User: The target is a thioesterase from Pseudomonadota, and the binder is a 68-residue minibinder.
Target sequence: MQWDHPHPHLLNVTVQDQHIDLMRHTNNVVYLQWLEDVAWAHSIALGLGPAQYEALGHGMVVRQHELTYIQATRLGDELVLATWLTHADKLTLQRHYQFVRQADGATVFRGKTHFVCVDIAQGKVRRMPEAFFSAYSAAVIPQVS
Starting binder sequence: NLDYDDGYYKGGKMTKKEIIEFTEARLKKVQDKLEKEKDPEYIREYRKRRIKALKVIIKEVKEAAKKQ

Computed backbone of the complex, before any changes:
């Protein structure tokens, strides 16, 4: 498979009955759920899952999603969900997504998410703890020219 | 499974000790990949940065545990 990024984090899913709407295609809301699933899978792999958010009293919250539905998917389609970080600073994090159907290598979905760091107890925007900034900034792999 | 490289994620509340152990297991997995896999230099540098970052997470979780 050819990805928009040289080293994405990957998660495999299969389109199941509960995902299908009346058009016999995957409901658009499912792609949002899948993008959250792969984003958490990646953050957990980086060492920043819900438990670390709680222990450190900070978390990343969504400010905006940008979702692009490229091709419909159907019951039984096997997809690879890919994600990577494109930007990290002391306050914000940007994440991209690309979902590919395994059968034909077609990109069926692309997305972007803008996150902001918050103090969990107060819900206020806060600068990332060093643990957050070091983990997320390390995961931004520079583009090879 | 919410983690391709780790077989476990609890949906419930974890103790501070469990959080540290889980993060240490993650660190070991990245260290093992750096040692065993033949990766391009930019991936090797990425893994080195991840190792450093995981150590910072462990340190800060340990420090947070002492305040409670």
């Amino acid at each position: 498979m050819q990805w928009d990024h040289p080293h994405p984090h990957l998660l495999n899913v299969t389109v199941q009955d509960q995902h299908i709407d009346l058009m016999r295609h995957t409901n658009n809301v499912v792609y949002l759920q899948w993008l959250e699933d792969v984003a958490w899978a990646h953050s957990i792999a980086l060492g920043l899952g819900p438990a670390q958010y709680e222990a450190l009293g900070h978390g990343m919250v969504v400010r905006q999603h940008e979702l692009t539905y490229i091709q419909a998917t159907r019951l039984g389609d096997e997809l690879v969900l890919a994600t990577w970080l494109t930007h990290a600073d002391k306050l914000t994090l940007q994440r991209h997504y690309q979902f590919v159907r395994q059968a034909d290598g077609a990109t069926v979905f692309r997305g972007k998410t803008h996150f902001v760091c918050v103090d969990i107890a107060q819900g206020k925007v806060r600068r990332m703890p060093e643990a957050f900034f070091s983990a997320y900034s390390a995961a931004v792999i520079p583009q090879v020219s | 499974n919410l983690d391709y490289d780790d077989g476990y994620y609890k949906g419930g509340k974890m103790t501070k000790k469990e959080i540290i152990e889980f993060t240490e297991a993650r660190l070991k997995k990245v260290q093992d990949k750096l040692e065993k896999e033949k990766d391009p230099e930019y991936i090797r540098e990425y893994r080195k940065r991840r190792i450093k970052a995981l150590k910072v997470i462990i340190k800060e979780v340990k420090e947070a545990a002492k305040k409670q």
No measured affinities stand behind anything said here about binding: the structures and the outcomes alike are computed. The first change is p.Lys13Arg, in a loop near the start of the binder. How does it fare against the starting design?

Expert: It is predicted to be harmless, with no real difference either way, so the starting design remains the current lead. In that design the binder's Lys13 only grazes the target's Glu54, and Arg13 makes no lasting contact with the target at all. Both side chains are positively charged, and the contact being lost is slight to begin with, which probably explains why so little changes.

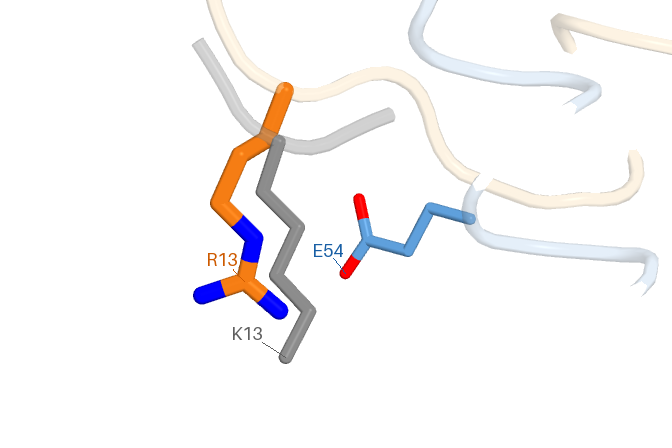
The p.Lys13Arg change, with the old side chain in gray, the new one in orange and the target's Glu54 in blue. Each close-up shows one of several predicted models, with close polar atoms joined by dashes; only those that persist from model to model count as bonds in the text.

User: Next is p.Tyr4Phe, in the flexible stretch at the binder's start. What does removing that hydroxyl do?

Expert: The calculation neither favors nor disfavors it, and the lead stays as it is. Tyr4 has no steady contact with the target, and neither does Phe4. The change takes away a polar group but keeps the aromatic ring, and at a position that isn't engaged, that likely matters little.

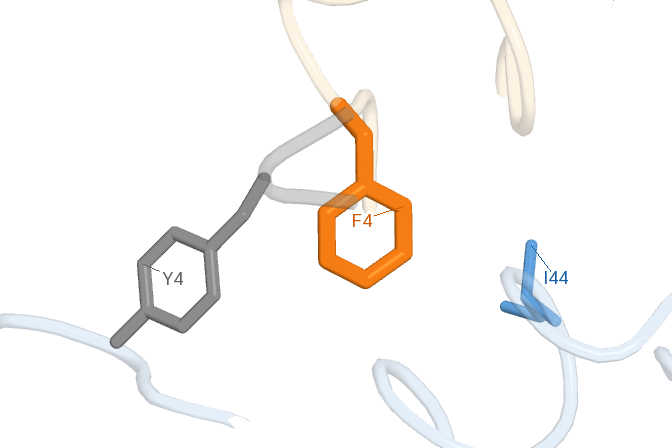
The p.Tyr4Phe change near the target's Ile44, with the earlier binder laid onto the new pose.

User: What about p.Tyr4Leu at the same position, again in the starting design?

Expert: This one is tolerated, by prediction, but brings no advantage, so the starting design is still the lead. The contacts do change: Leu4 now rests against the target's Ala41 and Ile44, where Tyr4 touches nothing steadily. A greasy side chain meeting greasy neighbors sounds like a gain, yet the predicted ranking hardly moves. The contacts don't say why. The lesson is that an extra contact isn't automatically worth anything.

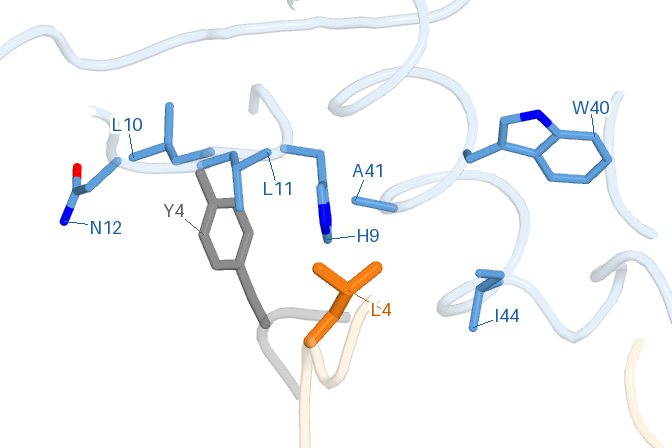
The p.Tyr4Leu change, shown with target residues including Ala41 and Ile44.

User: Now the binder's second helix: p.Arg50Met. How does that design compare with the current lead?

Expert: It is predicted to weaken binding, so the change is not kept. In the lead, Arg50 does two jobs: its side chain hydrogen-bonds to the backbone of the target's Ala45, and it also lies against the target's Leu46. Met50 keeps the contact with Leu46 but loses the hydrogen bond. Methionine is flexible and nonpolar, so it can replace the greasy half of arginine's role but not the polar half, and that is the likely cost.

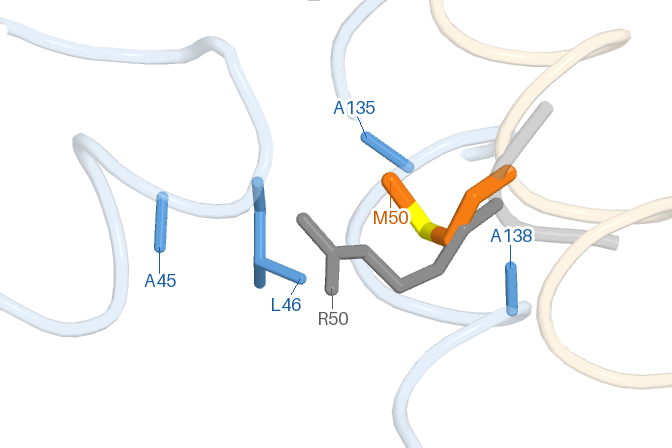
The p.Arg50Met change beside the target's Ala45 and Leu46.

User: One position earlier on that helix is p.Arg49Gln. What happens there?

Expert: The change is predicted to be strongly damaging, and the lead is unchanged. Arg49 hydrogen-bonds to the backbone of the target's Ala138 and packs against that same residue. With Gln49, the model can no longer place the binder on the target with any certainty, so there are no new contacts to read reliably. Glutamine is polar but shorter than arginine and uncharged. Losing length, charge or both may be the problem, and this design alone can't separate them.

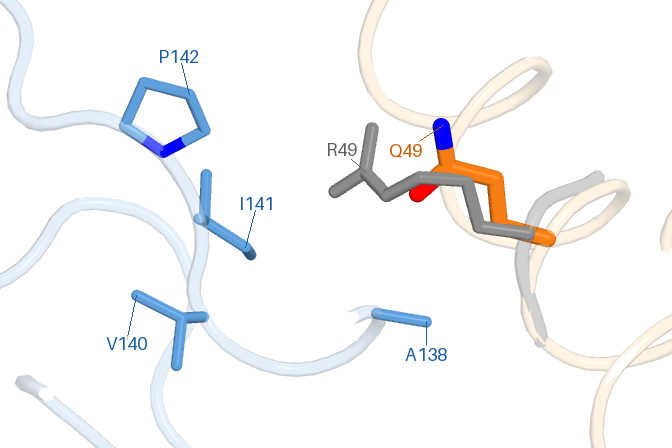
The p.Arg49Gln change, with the target's Ala138, Val140, Ile141 and Pro142.

User: Toward the end of the second helix, consider p.Glu60Val. Is a small hydrophobic residue acceptable there?

Expert: No, the calculation disfavors it heavily, and Glu60 stays in the lead. Glu60 sits against the target's Glu130 and Ala131, and its side chain hydrogen-bonds to the backbone of Ala131. Once valine replaces it, the predicted docking becomes unreliable. Valine's side chain cannot form a hydrogen bond, so the loss of that link is a reasonable suspect.

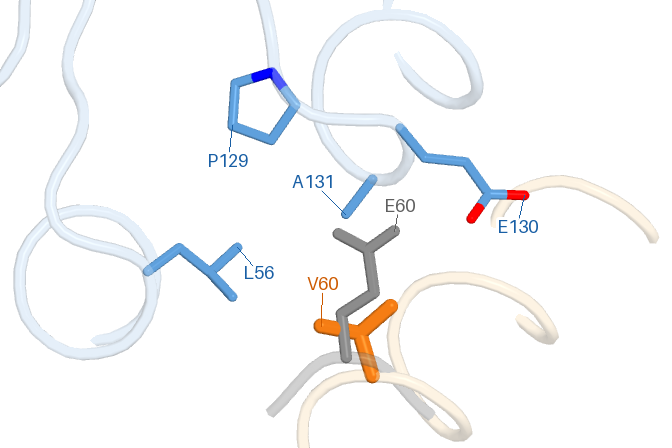
The p.Glu60Val change near the target's Glu130 and Ala131.

User: Back at position 50, how about p.Arg50Phe in the current lead?

Expert: A large loss is predicted, and the starting design remains the lead. Arg50's hydrogen bond to the backbone of the target's Ala45 and its packing on Leu46 are replaced by a pose the model doesn't trust. Phenylalanine is bulky and has no polar group in its side chain, so, like Met50, it can't supply the hydrogen bond. Its rigid ring may also fit less easily than methionine's flexible chain, though the uncertain pose can't confirm that.

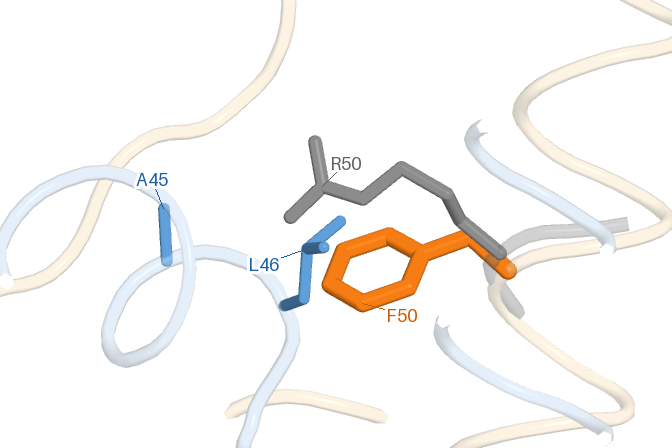
The p.Arg50Phe change beside the target's Ala45 and Leu46.

User: And p.Glu60Ile, a somewhat larger hydrophobic residue than valine?

Expert: It too is predicted to be very harmful, and the lead doesn't change. Glu60's contacts with the target's Glu130 and Ala131, including the hydrogen bond to the Ala131 backbone, give way to an interface that can't be placed with confidence. Isoleucine offers more greasy surface than valine but still nothing polar, which probably leaves the same need unmet.

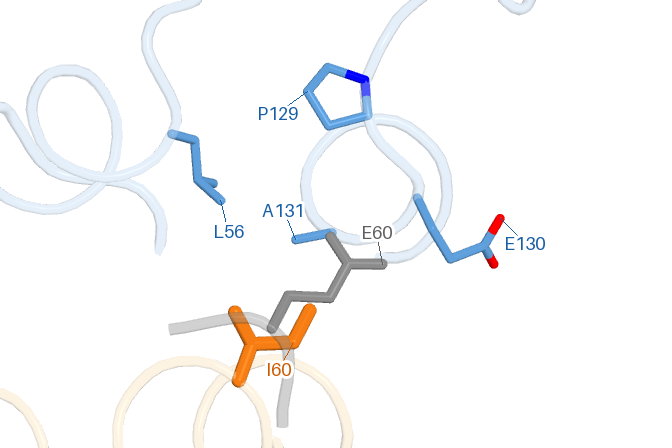
The p.Glu60Ile change near the target's Glu130 and Ala131.

User: Does p.Glu60Leu, with its differently branched side chain, behave any differently?

Expert: Binding is again predicted to weaken greatly, so Glu60 is retained. The model is once more unsure where the binder sits, and the old contacts with the target's Glu130 and Ala131 can't be counted on. Leucine is close to glutamate in length but lacks its charge and its polar end. That suggests filling the space is not enough here.

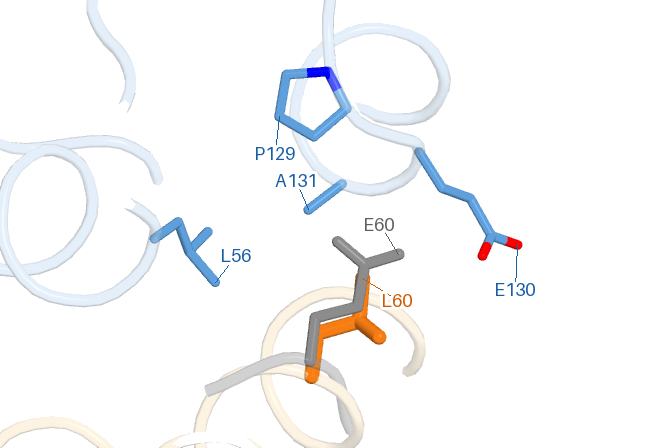
The p.Glu60Leu change near the target's Glu130 and Ala131.

User: Turning to the first helix, what does p.Arg26Tyr do to the starting design?

Expert: The change is predicted to be damaging, plainly though not drastically, and it is dropped. Arg26 lies against the target's Ala45, while Tyr26 leans on the neighboring Ile44 instead. One contact is traded for another, so the count alone doesn't explain the loss. Tyrosine's large ring may simply suit this spot poorly.

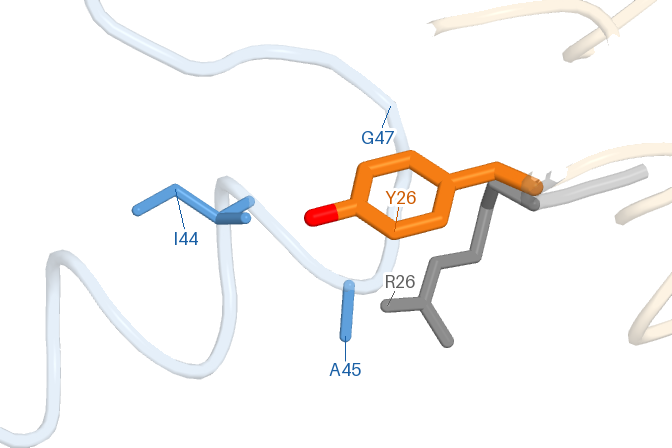
The p.Arg26Tyr change beside the target's Ile44, Ala45 and Gly47.

User: Position 50 once more, with p.Arg50His in the starting design. What does the prediction say?

Expert: It is predicted to be helpful, and the design carrying His50 becomes the current lead. Arg50 hydrogen-bonds to the backbone of the target's Ala45 and packs on Leu46. His50 keeps both and adds a hydrogen bond to the Leu46 backbone. Histidine combines a compact ring with polar nitrogens, so it can plausibly do the greasy and the polar jobs together, where Met50 and Phe50 lack the polar part. Elsewhere, the binder's Lys13 now makes a firmer contact with the target's Glu54, which may also contribute.

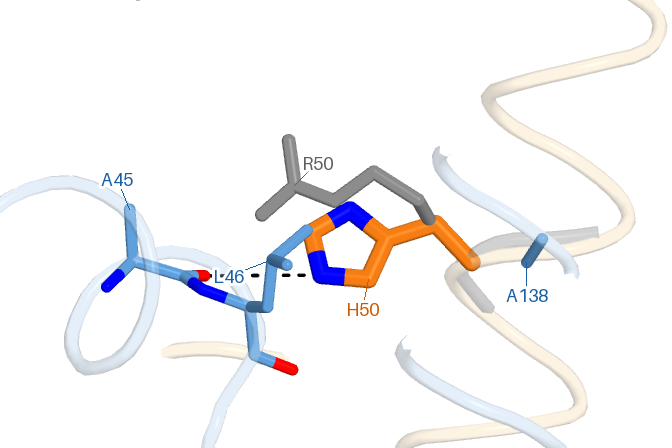
The p.Arg50His change beside the target's Ala45, Leu46 and Ala138.

User: With His50 in place, consider p.Arg49Lys, which keeps the positive charge. How does it do?

Expert: It is predicted to be tolerated, about level with the lead, which keeps Arg49. Lys49 still packs on the target's Ala138 but no longer shows the hydrogen bond to that residue's backbone. Set against the heavy loss with Gln49, this hints that a long, positively charged side chain matters more here than that one hydrogen bond. The comparison is imperfect, because Gln49 is modelled with Arg50 rather than His50.

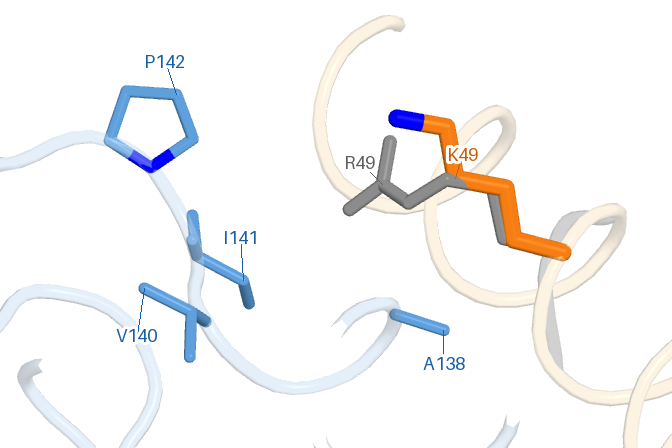
The p.Arg49Lys change, with the target's Ala138, Val140, Ile141 and Pro142.

User: Near the start of the second helix is p.Tyr42His. What is its effect on the current lead?

Expert: The calculation disfavors it, and Tyr42 stays. Tyr42 packs on the target's Pro6 and Ile141, whereas His42 has no steady contact with the target. The binder's Tyr46 also loses its touch on the target's His7. Two contacts appear far away, the binder's Leu2 on Pro50 and its Tyr4 on Ile44, but they don't make up for the loss in the prediction. Histidine's ring is smaller and more polar than tyrosine's, so it is probably a weaker partner for these greasy residues.

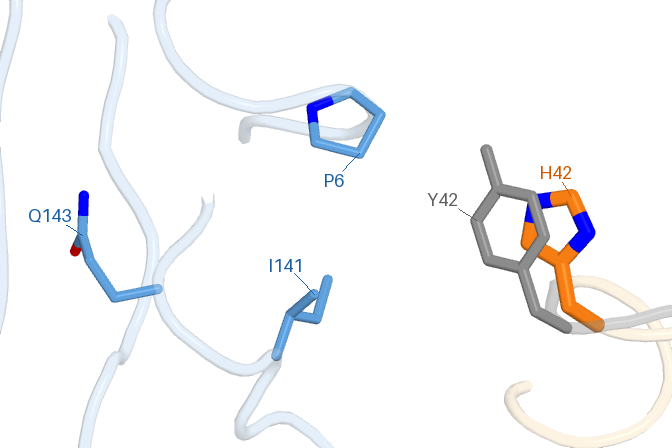
The p.Tyr42His change near the target's Pro6, Ile141 and Gln143.

User: Histidine at another position, then: p.Glu60His. Can its polar ring stand in for glutamate?

Expert: Apparently not: a severe weakening of binding is predicted, and the lead keeps Glu60. This time a contact remains, with His60 resting on the target's Glu130. What disappears is the packing on Ala131 and the hydrogen bond to its backbone. Val60, Ile60 and Leu60 can't make that bond, and His60, though polar, doesn't make it in the model. The shared loss points to the Ala131 link as important.

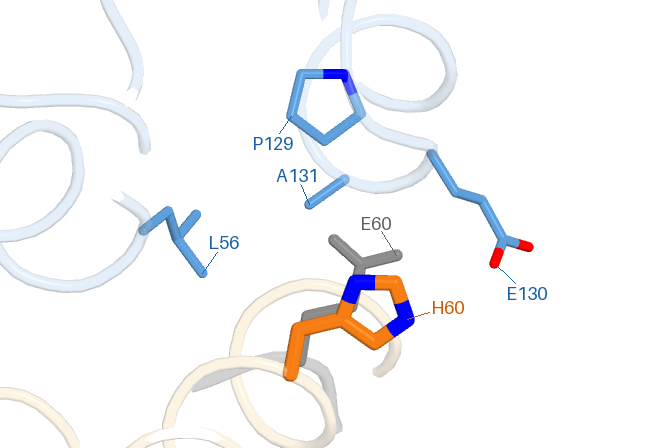
The p.Glu60His change near the target's Glu130 and Ala131.

User: On the first helix, what about p.Lys16Tyr in the His50 design?

Expert: It is predicted to be advantageous, so Tyr16 joins His50 in the new current lead. Both Lys16 and Tyr16 pack on the target's Ala55, so the list of partners at this position doesn't account for the gain. An aromatic ring offers more greasy surface to an alanine than lysine's charged chain does, which may be the reason. The binder's Tyr4 also comes to rest on the target's Ile44.

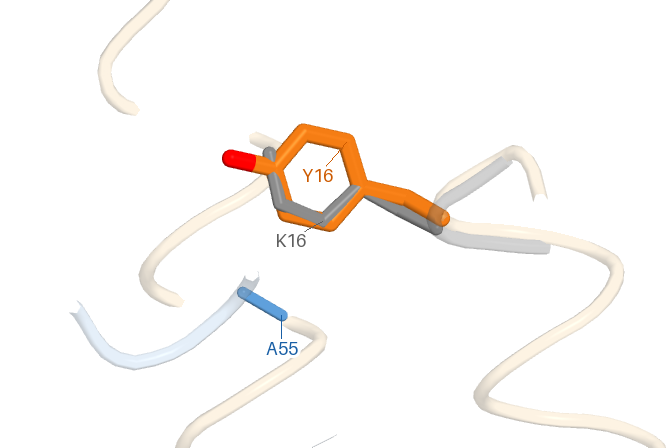
The p.Lys16Tyr change beside the target's Ala55.

User: And p.Arg26Asn, added to the design with His50 and Tyr16?

Expert: Binding is predicted to strengthen, and Asn26 is carried forward too. Arg26 only packs on the target's Ala45, while Asn26's side chain hydrogen-bonds to the Ala45 backbone. Asparagine is short and polar, which seems to suit this spot better than a long charged chain or tyrosine's broad ring. The contact between the binder's Tyr4 and the target's Ile44 disappears again, evidently without spoiling the result.

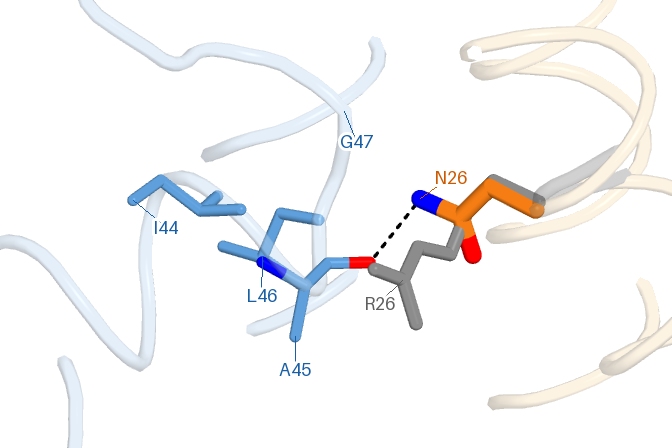
The p.Arg26Asn change beside the target's Ile44, Ala45, Leu46 and Gly47.

User: Which design is best overall, then, and what does it contain?

Expert: The best is the last lead, which carries p.Lys16Tyr, p.Arg26Asn and p.Arg50His. It is predicted to be far better than the starting design.
Final binder sequence: NLDYDDGYYKGGKMTYKEIIEFTEANLKKVQDKLEKEKDPEYIREYRKRHIKALKVIIKEVKEAAKKQ

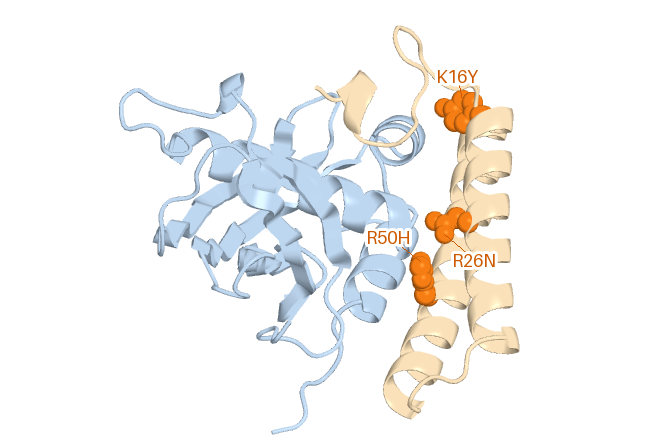
The whole final complex, with the target in pale blue, the binder in pale orange and the changed side chains as orange spheres.

User: What does this target want from a binder?

Expert: The predictions favor two helices that combine greasy packing with a few well-placed polar side chains.

On the second helix, position 60 calls for glutamate, which reaches the backbone of the target's Ala131; every replacement tried there is predicted to be very harmful. Position 50 favors a side chain that packs on Leu46 and also hydrogen-bonds to the backbone beside it. Histidine does this best, arginine serves, and purely greasy residues are best avoided. Position 49, against Ala138, seems to want a long positive side chain, either arginine or lysine, and not glutamine. Position 42 favors tyrosine's large ring against Pro6 and Ile141 over histidine.

On the first helix, position 16 favors tyrosine over lysine against Ala55, and position 26 favors small, polar asparagine at the Ala45 backbone over arginine or tyrosine.

The loop positions are more forgiving. Position 4 accepts tyrosine, phenylalanine or leucine, and its contacts come and go without tracking the outcome. Arginine is tolerated at position 13 in the starting design, but lysine forms a salt bridge with Glu54 in the final one, so keeping it is reasonable.

The broader caution is to avoid trading a backbone hydrogen bond for grease at positions 50 and 60, and to avoid judging a change by its number of contacts alone.